User: The target is a PIN domain-containing protein from Candidatus Gottesmanbacteria.

Target sequence: MALYVLDSFALLAFLQKESGSGRVNDLLEKARKKQATVLFSEISLGEVYYILIRALGLEEANVMLAHILALPMTMTPVVRDSVLMAAQYKARGAISYADCFVVALAVAEHATVVTGDREFTAFEKDVDILWIDAP

Starting nanobody, numbered sequentially along the chain: QVQLQESGGGLVQSGGSLRLSCAASRNTSNPIYTGWYRQAPGNQRELVASIFATGATNYVDSVKGRFTISRDIAENTVYLQMNSLNPEDTAVYYCKGVLLYRDGSEDYWGKGTQVTVSS

The two are predicted to dock like this:
Amino acid sequence: MALYVLDSFALLAFLQKESGSGRVNDLLEKARKKQATVLFSEISLGEVYYILIRALGLEEANVMLAHILALPMTMTPVVRDSVLMAAQYKARGAISYADCFVVALAVAEHATVVTGDREFTAFEKDVDILWIDAP
Amino acid sequence: QVQLQESGGGLVQSGGSLRLSCAASRNTSNPIYTGWYRQAPGNQRELVASIFATGATNYVDSVKGRFTISRDIAENTVYLQMNSLNPEDTAVYYCKGVLLYRDGSEDYWGKGTQVTVSS
């Protein structure tokens, strides 16, 4: 059973049907059929949520949140070990703290990161990456 | 750049129907949010109906049951079906799209289309 971790970039691309989002759609359909597992960190959930609030306001952001929570993803709670691991990755460079949680989760679960965010090139030696946009 | 084109406005008698269209001039990313707004003379622009990329919809009370917002993903077009029109629906109708990025958002508006409902 293949394990994947979406970052916030991948989820937003799927929700907006951006170029490369077909790979995210395929993974979510496999997860619905229990042929893959798609993980999503609650830190990434929080990131998407505040982006939605800024753009649309709280009421409309909550409508989208309900839809996101219904997707066939496994929400991963934050525990101390994951915080400390993410912090070590954050100390290495100028990647966002939320993305460091994505890397930490992927390492801990031996999962492939699904993203189009070029910041993840800094972690190609740490995790496998499935890119969702054209190079 | 994204350009929005509204169409379908015009003059209609009270009780009549119109269908407004909001099309992107290019086949681009779907907005996370598309909204129809209207502005009558002397009033502020107000939300009428909205649709999310997920398909979820929202309506203001004054149009519930009379207006329907829908989306054709293949044509990258959002529609507003307006039934049982009354003179209070007379306004310029604007389409707004919102795109999200990890570091911000981009709003864009159409130029508007006039809807006039005669008694």

Model: All structures and binding outcomes here are computed predictions, with no measurements behind them.

User: Would Y101F in CDR3 tighten or loosen the predicted grip on the target?

Model: Neither, likely. Both rings only graze target L12 and I51, so the hydroxyl seems dispensable. The starting design remains the parent.

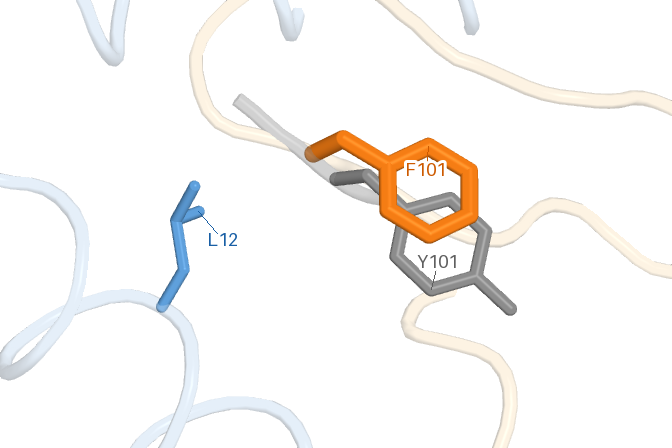
Y101F beside target L12, with the old side chain gray, the new one orange and target residues blue. In every panel, a dashed line is a polar contact in that particular model; the discussion ignores those that don't recur across predictions.

User: Up, down, or flat: predicted binding after I32L in CDR1?

Model: Up, so this mutant becomes the parent. Leucine keeps target L15 and Q16 and trades M64 for L56. Binder N30 loses its backbone hydrogen bond to target Q16, but CDR2 finds new contacts, suggesting that leucine's shape seats both loops better.

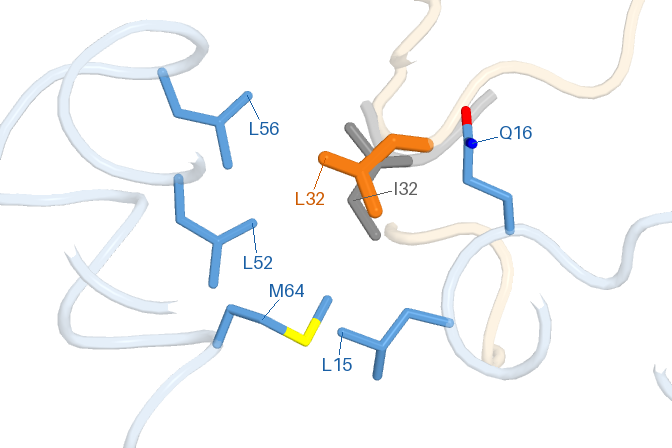
I32L with target L15, Q16, L52, L56 and M64.

User: Answer with up, down, or flat: how does T54V in CDR2 affect modelled binding?

Model: Up, and the swap is kept. Threonine rests against target L15, while valine also reaches K17, M64 and H67. A methyl in place of the hydroxyl probably suits this largely nonpolar patch.

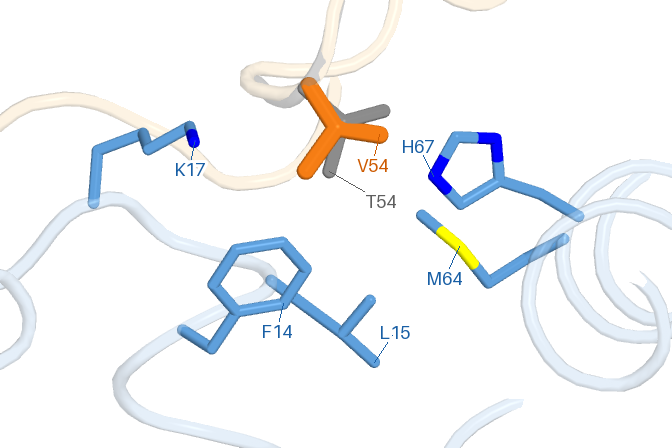
T54V with target F14, L15, K17, M64 and H67.

User: Does S105F in CDR3 strengthen or weaken the predicted complex?

Model: It does neither, and the parent stays. Serine already touches target A55, and the ring adds R54 without apparent benefit.

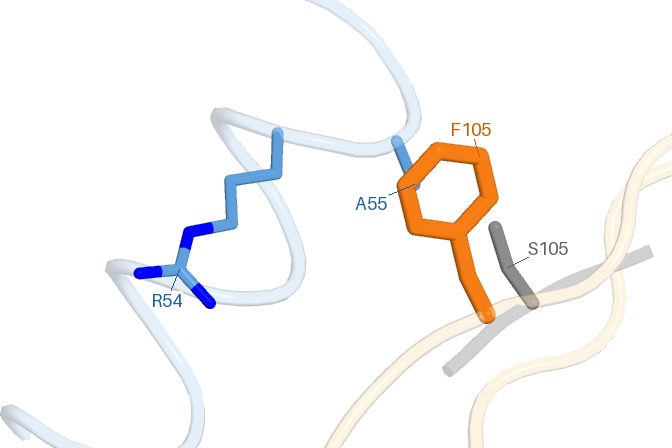
S105F near target R54 and A55.

User: What consequence do Y33K in CDR1 plus L99I and L100F in CDR3 have?

Model: Predicted binding becomes much weaker, so none is kept. Lysine retains tyrosine's contacts with target L56 and E60 and forms a salt bridge to the latter. Binder residue 99 skims target Q16 either way, while F100 spreads beyond target I51 onto L52, A55 and L56. Binder V98 and N58 lose contacts, but this mutant cannot single out a culprit.

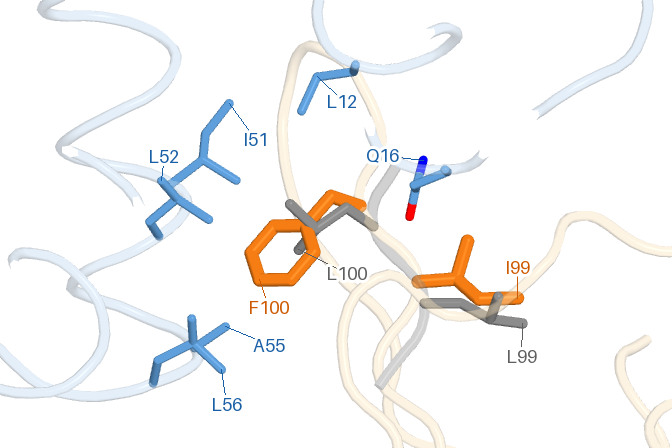
L100F and L99I with target L12, Q16, I51, L52, A55 and L56.

User: Would S50R in CDR2 tighten or loosen the grip?

Model: Loosen it greatly, the prediction says, so serine stays. Its hydrogen bond to target E60 becomes a salt bridge, but binder L32, Y33 and F52 each lose a contact. Arginine may be too bulky here, despite its complementary charge.

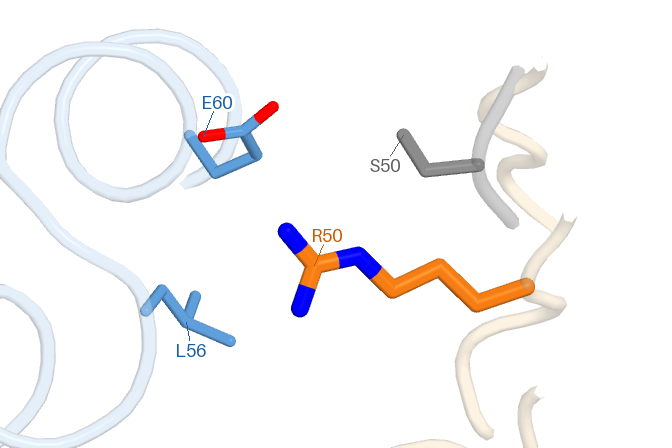
S50R with target L56 and E60.

User: Up, down, or flat: binding after S50T and A53G in CDR2 with R102W in CDR3?

Model: Far down in the prediction, and the parent stands. Threonine loses serine's hydrogen bond to target E60. Glycine gives up alanine's contact with target Q16, merely brushing L15 and K17. Tryptophan finds no stable partner where arginine formed salt bridges with target E47, D99 and D117. Any of these losses could matter.

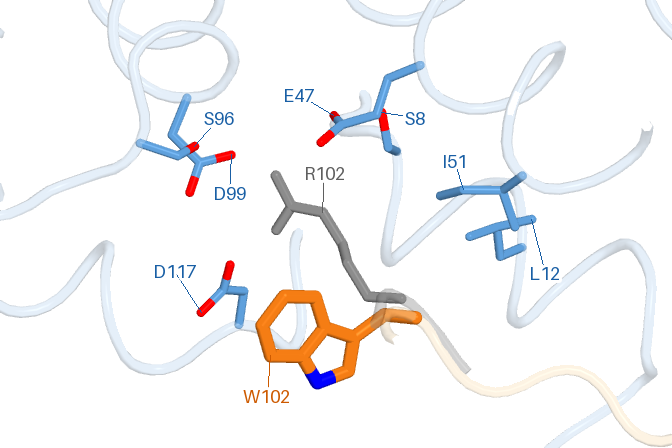
R102W with target S8, L12, E47, I51, S96, D99 and D117.

User: Does A56V in CDR2 send predicted binding up, down, or leave it flat?

Model: Up, giving a new parent. Alanine hardly reaches target H67, whereas valine settles against it, probably filling spare room. Binder L32 and V54 also pick up target L56 and F14, respectively.

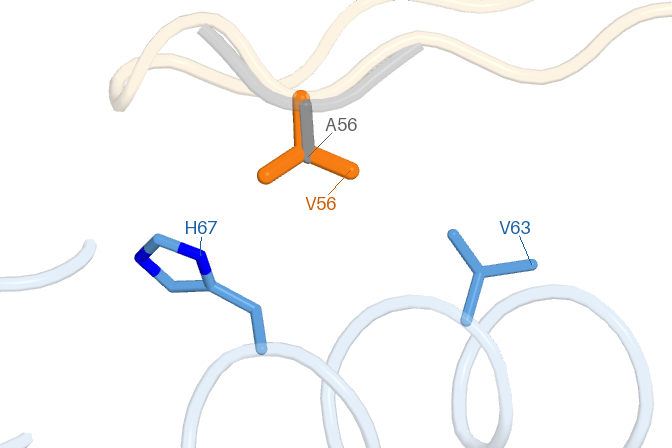
A56V beside target V63 and H67.

User: Does L100F alone strengthen or weaken the complex?

Model: It is predicted to weaken it, so leucine stays. The backbone hydrogen bond to target Q16 and the contact with I51 survive, and the ring again adds L52, A55 and L56. However, binder L32, F52 and V54 each lose a contact, suggesting that the ring displaces the other loops. It may account for part of the earlier drop with Y33K and L99I.

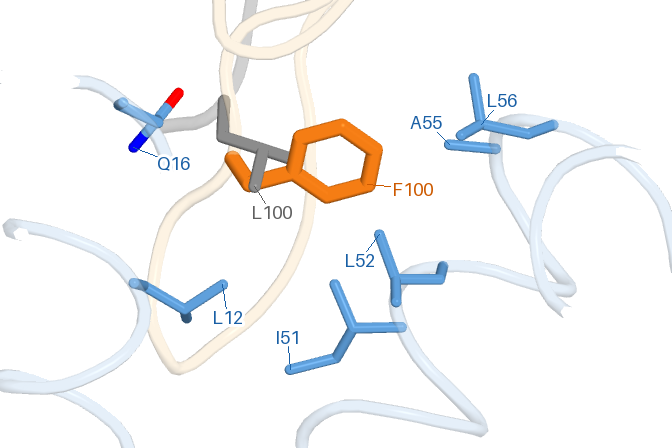
L100F with target L12, Q16, I51, L52, A55 and L56.

User: What consequence does E106D in CDR3 have for binding?

Model: Essentially none is predicted, and the parent is unchanged. Neither acidic side chain makes lasting contact with the target.

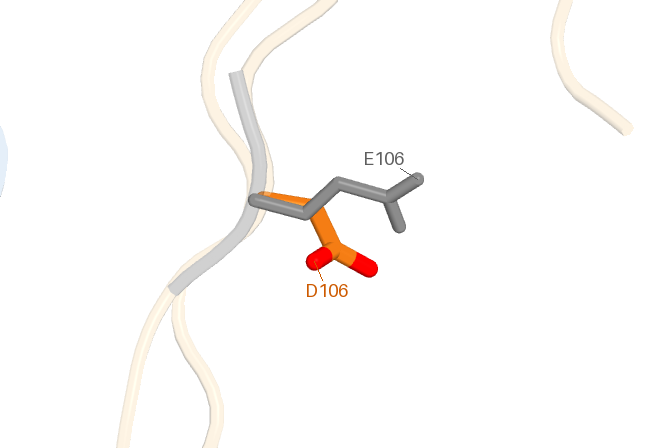
E106D, with no target residue close enough to draw.

User: Would V54L in CDR2 tighten or loosen the grip?

Model: Loosen it sharply in the model, so valine stays. Leucine keeps target F14, L15 and K17 but misses H67, and binder L32 slips off target L56. With threonine and leucine both behind valine, the site seems to want a side chain that is compact as well as nonpolar.

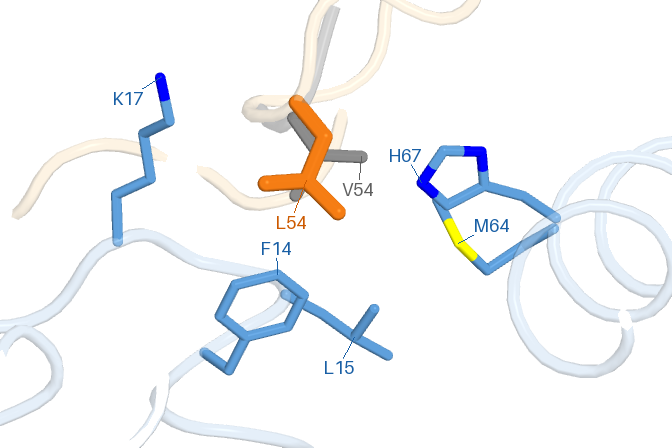
V54L with target F14, L15, K17, M64 and H67.

User: Up, down, or flat: predicted binding after F52V in CDR2?

Model: Far down, and the swap is dropped. Phenylalanine spans target L56, E60, V63 and M64, while valine reaches only M64, presumably leaving much of that surface uncovered.

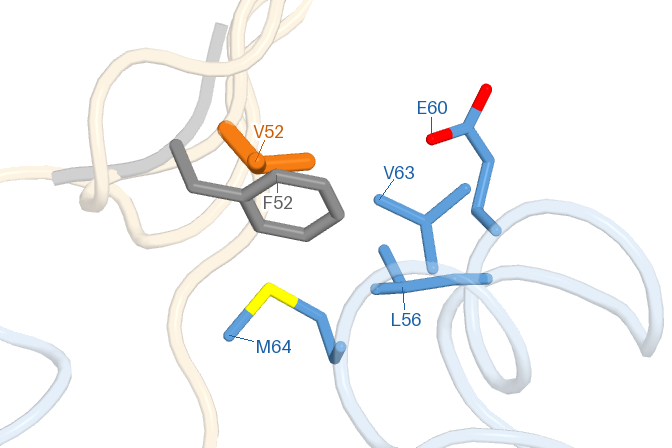
F52V with target L56, E60, V63 and M64.

User: Up, down, or flat for Y33Q in CDR1 together with R102G and D103R in CDR3?

Model: Predicted binding goes up, and this mutant becomes the parent. Glutamine keeps tyrosine's contact with target L56 and hydrogen bonds to E60. In the outgoing parent, binder R102 only leans on target F9, and its replacement, glycine, grazes L12.

Binder D103 has no consistent partner, but R103 lies along target E47 and I51, forms salt bridges with E47 and D99, and makes a hydrogen bond to S96 and a backbone one to R54. A positive charge plausibly suits this acidic pocket better, though the swaps share the credit.

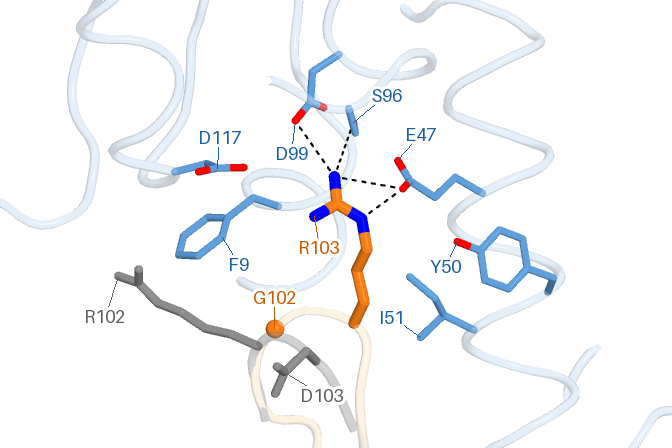
D103R and R102G with target F9, E47, Y50, I51, S96, D99 and D117.

User: Do P31H in CDR1 plus F52I and N58K in CDR2 strengthen or weaken the complex?

Model: They weaken the predicted complex greatly, and none is kept. Histidine loses proline's faint touch on target Q16, and isoleucine loses phenylalanine's contact with target L56. Lysine trades asparagine's hydrogen bond to target E60 and contact with V63 for salt bridges to E59 and E60. Binder L32 also leaves target L15 and Q16. Losing the ring may hurt, as with F52V, but no swap is isolated here.

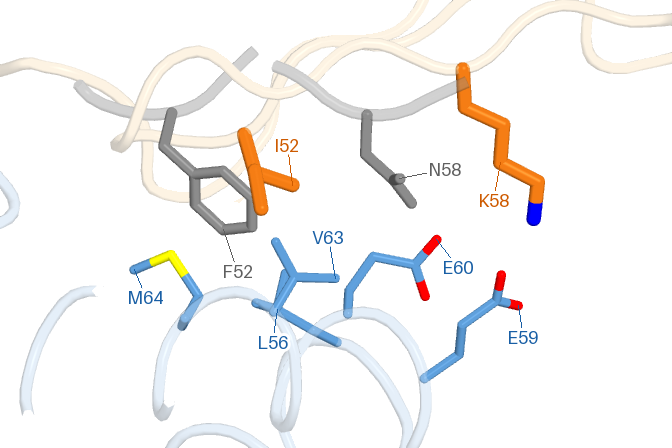
F52I and N58K with target L56, E59, E60, V63 and M64.

User: What consequence does reverting Q33Y in CDR1 have?

Model: Predicted binding is about unchanged, so glutamine stays. Tyrosine lies against target L56 and E60, giving up the hydrogen bond at no evident cost. The earlier gain therefore probably comes from R102G and D103R, whose separate effects are unknown.

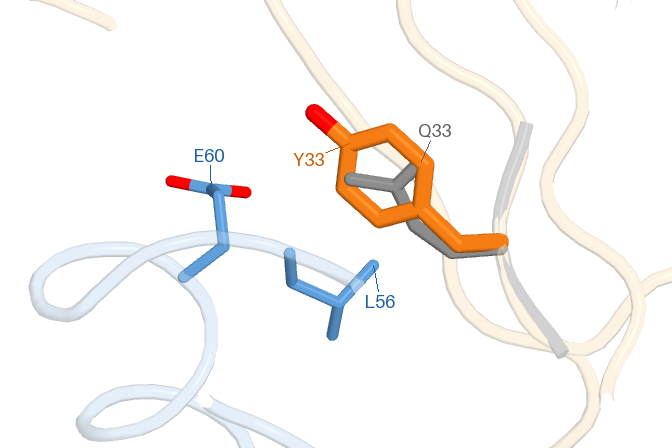
Q33Y with target L56 and E60.

User: Which design is best overall, and what does this target want?

Model: The best carries I32L, Y33Q, T54V, A56V, R102G and D103R. It is predicted to bind far better than the start, with a confidently modelled interface.

Its sequence is: QVQLQESGGGLVQSGGSLRLSCAASRNTSNPLQTGWYRQAPGNQRELVASIFAVGVTNYVDSVKGRFTISRDIAENTVYLQMNSLNPEDTAVYYCKGVLLYGRGSEDYWGKGTQVTVSS

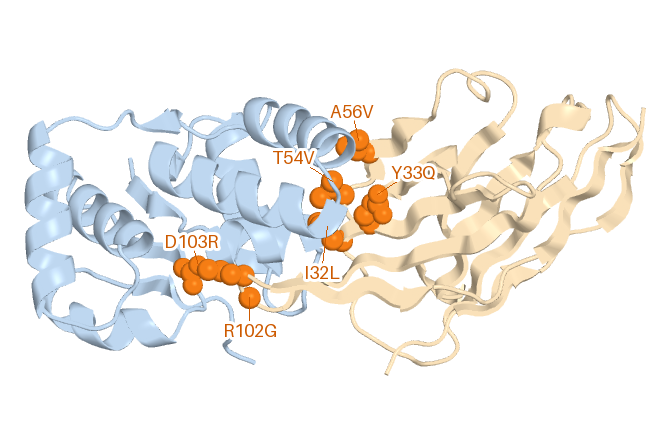
The final complex, with the target pale blue, the binder pale orange and side chains that differ from the start as orange spheres.

The predictions favor well-fitted nonpolar side chains over target L15, L56, V63, M64 and H67: on the binder, leucine at 32, phenylalanine at 52, and valines at 54 and 56. They also favor leucine at binder 100, whose backbone bonds to target Q16.

Target E60 appears best met by neutral hydrogen bonders, binder S50 and N58, with glutamine or tyrosine at 33. The acidic pocket at target E47 and D99 seems to want an arginine, supplied by binder 103 next to glycine at 102. Binder 101, 105 and 106 tolerate the swaps tried.

The predictions argue against extra bulk at binder 50, 54 or 100, and against shrinking 52. Every mutant adding a salt bridge to target E60 fares much worse, though only S50R tests this alone, so charge pairing there seems a poor trade for the surrounding fit.